Binding a charged surface on a CGNR zinc finger protein

A surface rich in charged side chains poses a chemical problem: water already solvates it well, so a binder must compensate for each polar group it buries. The site considered here, on a zinc finger CGNR domain-containing protein from Bacillales, mixes arginines, lysines and carboxylates with aromatic and sulfur-containing residues. The binder is a helical miniprotein of 68 residues. All structures and effects on binding are computed, and none is measured.

Target sequence: MTAEYDKLSMIADFFNTQDRRMRYEGDPGLEHLSEPRRLYEWFLQHQLIAASDTVSEEDLQLTRALRDELRRTIVNNEHDGPVHGDKLVELMSLFPFGIVFGEHSDQLIPLVENGRKGLANLLAQVFDLRRANLWHRIRVCTAEDCQWVFVDRSRPGTGRWCSMKACGNRAKNKTFREKRKSETGM

Starting binder: MEILEKMTREELNEMLDQLEEMEQLLDKMERESKEAGIDDDEAEDYFTPYFKEVVWFSMFVQYVRRQK

In silico complex, binder last:
């Protein structure tokens, strides 16, 4: 698996720290980033911070807000439009970067510390994925009770469901039955 | 949630193998229902909730494994 697909998987997992799947009507889902300790663990597990760094309640709220705003950029699987939502632009302005020209690669270096550094590092990876034309591989399951974020590894890169059996067949069968009923009634 | 977080990668891999076997069984049962004459849409509607439970849990187990 390429380094880019490891990054894609991490970004999909970031979105899925909010599990929106409804097992029953009205299910609010699960928020895995429930407190700063959980965010610290998540950042550390993904090497976005060092063990000596700290994560505050403010960092948690910024992370959740950024997660929500970034999700809006993929929610209809329309990845290539301009990013001009006022809230997302405001959030991104909180993360200044320096540039390091390396012998083999150039890097964005966060100019913020601690939990904000973790979030800045995450944003830098989104930046890299967009520049590599891989952002469209992050897909959202179109089943309304699912919305799981997945990495589409297929050649077309236009996947609509996280699983055909769990979500896709249900939607296809509904569309097919509606089309058959319309043709019969006409 | 915390239960899966305490499991090893190998234990999680074993769970994923078992979940794959369950999915294959569901697929077999759905196929056999259609072969026995049950309407394709009806058979799929019947088994979809069970596919959802197995697949959705499998995806969460995979998510947890990736955090290891």

Each trial makes substitutions in the reference, the best design so far, which is initially the starting binder.

Trial 1, E5R+D45M, is expected to reduce affinity greatly. In the reference, binder Glu5 forms a salt bridge with target Arg38, and binder Asp45 with target Arg177. The variant cannot be placed reliably, but reversing one charge and removing the other plausibly costs both attractions.

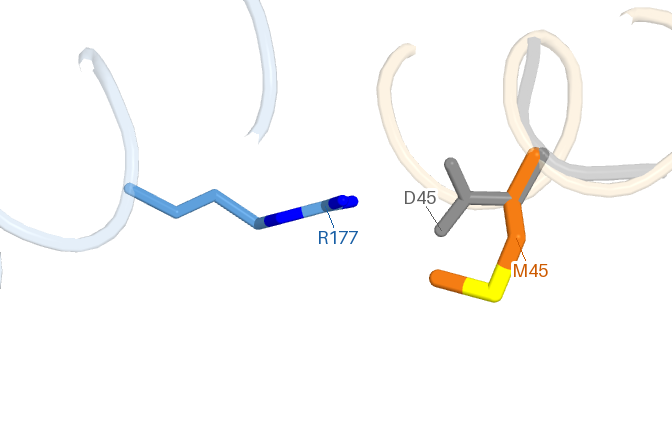
D45M near target Arg177, with the variant laid onto the reference pose, the old side chain gray, the new one orange and target residues blue. Here and below, any dashes link polar atoms that lie close in one sampled model; only those that persist from model to model count as bonds in the text.

Trial 2, D41Q+K52Q, is expected to reduce affinity. Binder Asp41 pairs with target Arg177, while binder Lys52 pairs with target Asp145 and lies against Ala166. Neutral glutamines cannot form those salt bridges, which may outweigh any relief of the repulsion between the lysine and target Arg170. Their own contacts are uncertain.

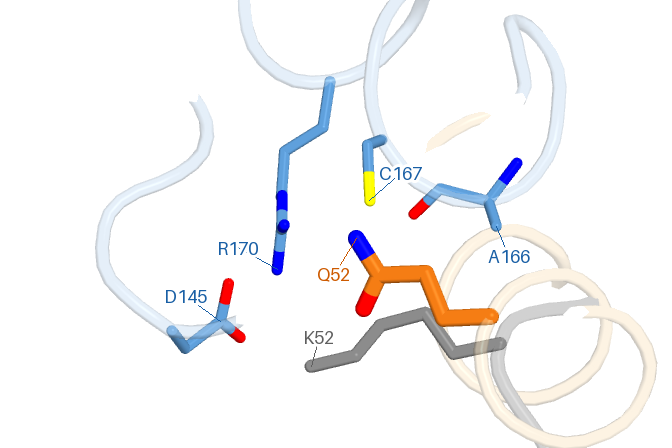
K52Q laid onto the reference pose, with target Asp145, Ala166, Cys167 and Arg170.

For trial 3, W56F+M59R, a large reduction in affinity is expected. Binder Trp56 rests against target Arg21, Met22, Arg23, Asp145 and Cys146, with a backbone hydrogen bond to Arg21. Binder Met59 lies on target Trp148 and Cys162. No dependable structure emerges, though a smaller ring and a charge in place of methionine could both disturb this packing.

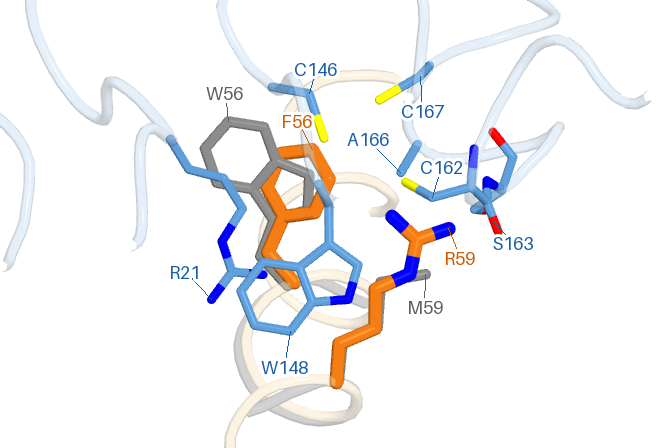
W56F+M59R laid onto the reference pose, near target Arg21, Cys146, Trp148 and Cys162.

In trial 4, K52Y+W56Y is expected to reduce affinity sharply. Tyrosine cannot reproduce the lysine's salt bridge to target Asp145, and it offers less surface than tryptophan to the target loop around Arg21. Either could matter, and the variant's binding geometry is unresolved.

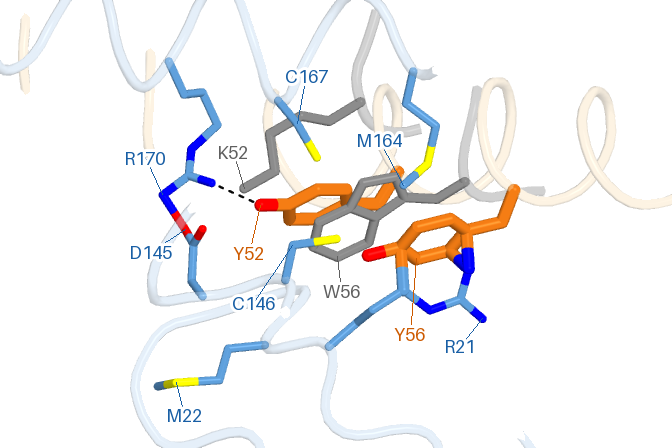
K52Y+W56Y with target Arg21, Met22, Asp145, Cys146 and Arg170.

Trial 5, Q24R+W56F, lowers the expected affinity. Binder Gln24 has no persistent target contact, so suspicion falls on the loss of the broad indole at position 56. With both changed together and no trustworthy pose, however, an effect of the added positive charge remains possible.

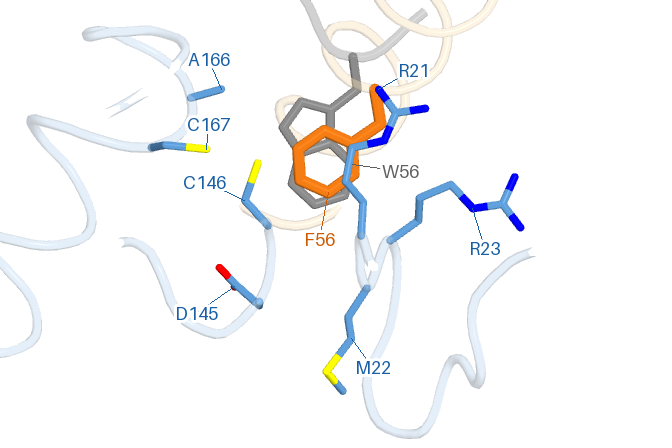
W56F with target Arg21, Met22, Arg23, Asp145 and Cys146.

Trial 6, E44H+Q67Y, is expected to reduce affinity substantially. Binder Glu44 hydrogen-bonds to target Asn173, and binder Gln67 to target Asp13, Trp42 and His46. The rings may fit these polar arrangements poorly, but the modelled complex is too uncertain to say where the trouble lies.

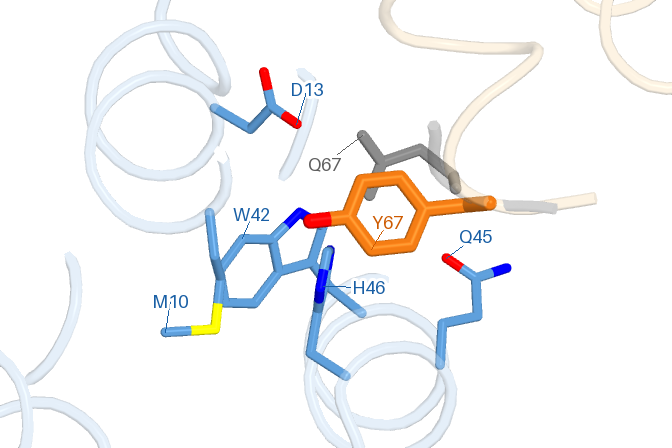
Q67Y laid onto the reference pose, near target Asp13, Trp42, Gln45 and His46.

With K52Y+E53Y in trial 7, expected affinity falls steeply. Binder Glu53 only grazes target Arg23, whereas replacing binder Lys52 again removes the partner of target Asp145. That loss is a reasonable explanation, although the tyrosines cannot be located with confidence. The starting binder remains the reference.

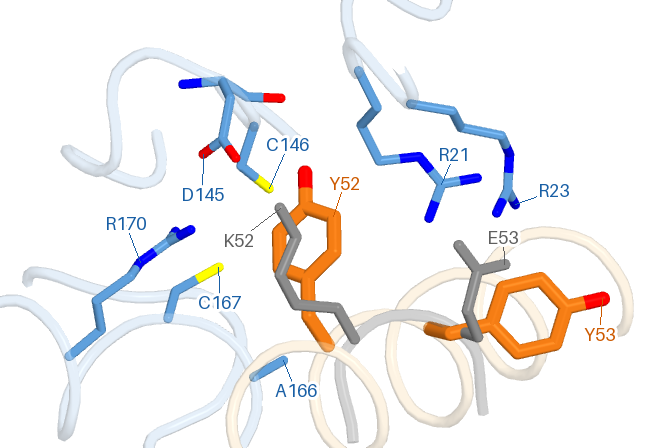
K52Y+E53Y laid onto the reference pose, near target Arg23, Asp145, Ala166 and Arg170.

Trial 8, M59H+Y63I, is expected to leave affinity about unchanged. Binder His59 keeps methionine's packing against target Trp148 and Cys162 and adds a hydrogen bond to Arg21. At binder position 63, tyrosine's contact with target Asp13 gives way to isoleucine's with Trp148. Meanwhile binder Gln67 loses its hydrogen bonds, so gains and losses may cancel. Neither substitution is carried forward from this trial.

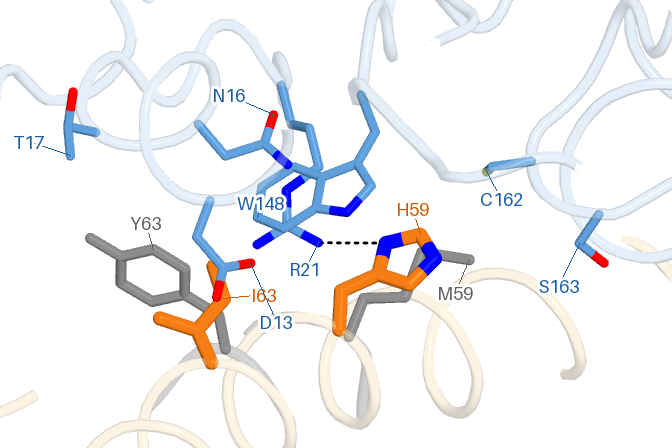
M59H+Y63I with target Asp13, Arg21, Trp148 and Cys162.

Trial 9, F60D+Y63I, is expected to enhance affinity greatly. Where binder Phe60 leans on target His32, the new aspartate forms salt bridges with target Arg21 and Arg23, despite the nearby negative charge of target Asp19. Binder Ile63 again meets target Trp148, and binder Gln67 again loses its original hydrogen bonds. Comparison with trial 8 suggests that matching the arginines with a carboxylate matters, although neither substitution is tested alone. This variant becomes the reference.

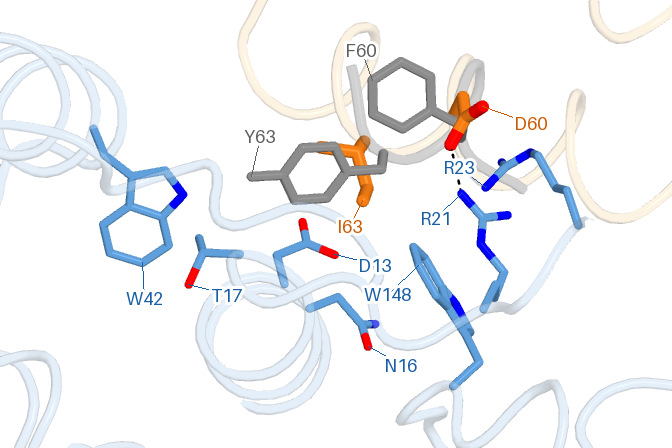
F60D+Y63I with target Asp13, Arg21, Arg23 and Trp148.

In trial 10, E35R+W56H is expected to reduce affinity severely. Binder Glu35 makes no lasting contact, while binder Trp56 still covers target Arg21, Met22, Arg23 and Cys146. The smaller, more polar histidine probably covers that surface less well, but there is no reliable pose to confirm this or to exclude an effect of the charge reversal.

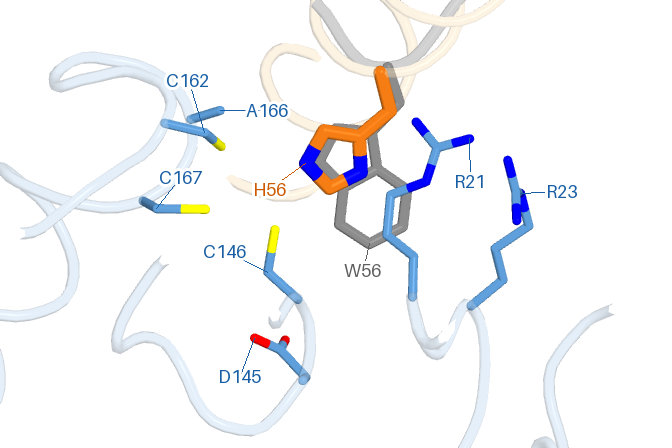
W56H with target Arg21, Arg23, Asp145 and Cys146.

Reduced affinity is expected for trial 11, W56Y+M59R. Binder Tyr56 keeps the backbone hydrogen bond and the packing with target Arg21 and Cys146, but no longer reaches Met22 or Arg23. Binder Arg59 still lies on target Trp148 and Cys162, yet brings positive charge close to Arg21. Binder Ile63 also shifts from target Trp148 to His32. Thinner packing and repulsion seem to outweigh the contacts gained elsewhere.

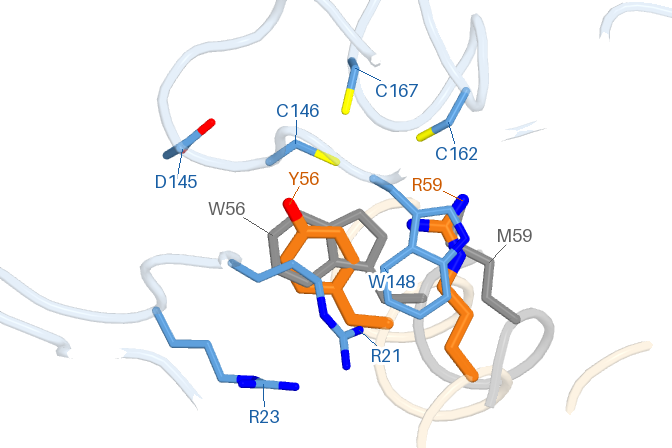
W56Y+M59R with target Arg21, Arg23, Cys146, Trp148 and Cys162.

Trial 12, M1Y+E44W, is expected to reduce affinity by a wide margin. Binder Tyr1 settles against target His32, which methionine only brushes. Binder Trp44 contacts target Asn169, Arg170 and Asn173 but gives up glutamate's hydrogen bond to Asn173. The added packing does not explain the result; losing a carboxylate beside a basic target helix might.

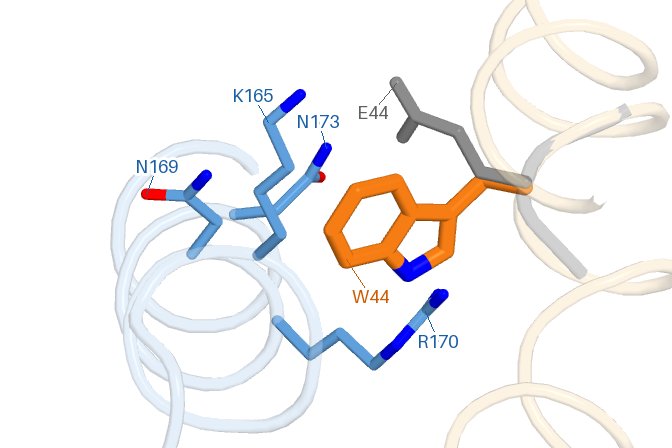
E44W with target Lys165, Asn169, Arg170 and Asn173, the old binder laid onto the new pose.

For trial 13, R31K+V55M, affinity is expected to drop. Neither side chain at binder position 31 steadily engages the target, and binder Met55 touches target Ser163 and Ala166 just as valine does. The contacts offer no clear explanation.

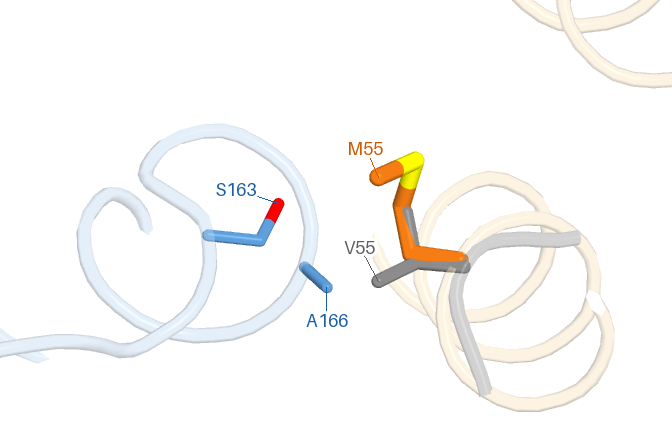
V55M with target Ser163 and Ala166.

Trial 14, E2D+I63A, is expected to reduce affinity greatly. Both substitutions shorten a side chain. Binder Asp2 retains glutamate's charge but loses its salt bridge to target Arg38, and binder Ala63 loses isoleucine's contact with target Trp148. Insufficient reach at either position could be responsible.

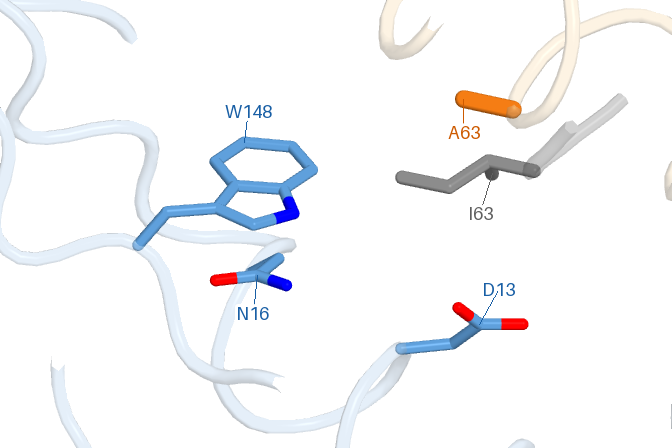
I63A with target Asp13, Asn16 and Trp148.

In trial 15, R66S+Q67F is expected to enhance affinity strongly. Binder Ser66 gives up arginine's salt bridge to target Asp13, but packs against that residue and hydrogen-bonds to target Trp42. Binder Phe67 trades glutamine's contacts with target Gln45 for a place among target Thr17, His32, Leu33, Arg38 and Trp42. Farther along the helix, binder Asp45 gains a hydrogen bond to target Asn173. Burying a nonpolar ring plausibly helps, and the small serine may make room for it, but their contributions are not separated. Both pass into the new reference.

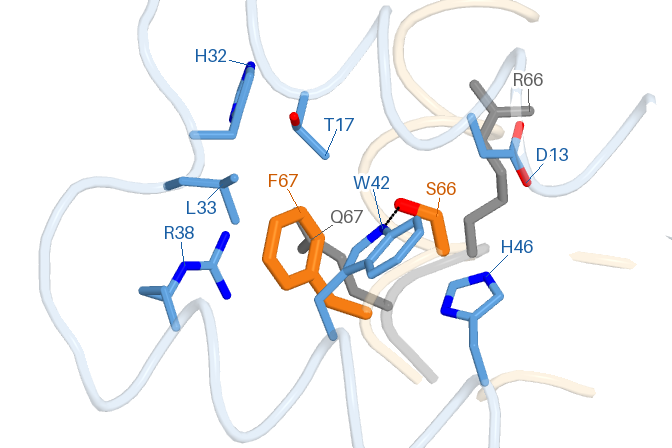
R66S+Q67F with target Asp13, Thr17, His32, Leu33, Arg38 and Trp42, the old binder laid onto the new pose.

Trial 16, I38L+M59H, leaves the expected affinity essentially level. Binder position 38, in a loop, has no stable target contact with either side chain. Binder His59 preserves the packing against target Arg21, Trp148 and Cys162 and adds a hydrogen bond to Trp148, which may only repay the cost of desolvating histidine. The reference is retained.

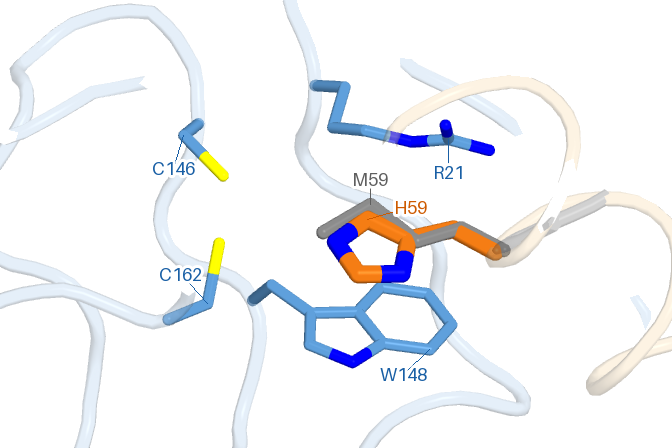
M59H with target Arg21, Cys146, Trp148 and Cys162.

The best design overall is that of trial 15, which carries F60D+Y63I+R66S+Q67F and is predicted to bind far more strongly than the starting binder.

Final binder: MEILEKMTREELNEMLDQLEEMEQLLDKMERESKEAGIDDDEAEDYFTPYFKEVVWFSMDVQIVRSFK

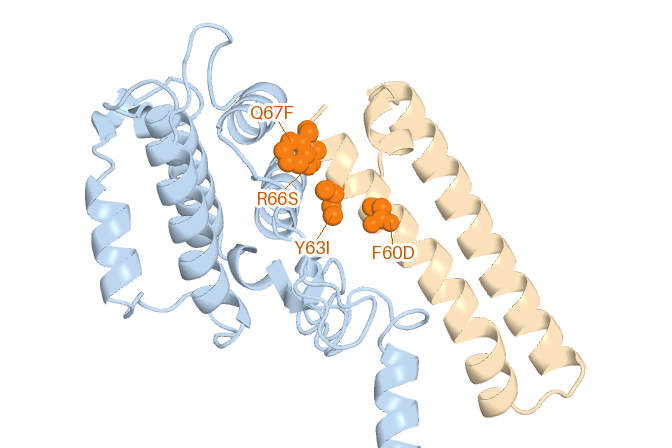
The whole final complex, with the target pale blue, the binder pale orange and the side chains that differ from the start as orange spheres.

The predictions favor a binder whose third helix lays nonpolar side chains along this target. Binder Trp56 covers the target loop from Arg21 to Arg23, binder Met59 and Ile63 meet target Trp148, and binder Phe67, with a small serine beside it, sits among target His32, Leu33 and Trp42. Histidine appears acceptable at position 59, and compact valine remains the supported choice at 55.

Around this packing, the predictions favor complementary charges: binder Asp60 for target Arg21 and Arg23, binder Lys52 for target Asp145, and binder carboxylates at 5, 44 and 45 for target Arg38, Lys172 and Arg177, respectively. Binder Asp27 and Glu30 also pair with target Lys165, though neither is varied. The predictions argue against smaller rings at 56, arginine at 59, alanine at 63, and exchanging paired charges for neutral or bulky groups. Because every substitution comes with a partner, each of these preferences is an inference, best supported at positions 52 and 56, where different combinations agree.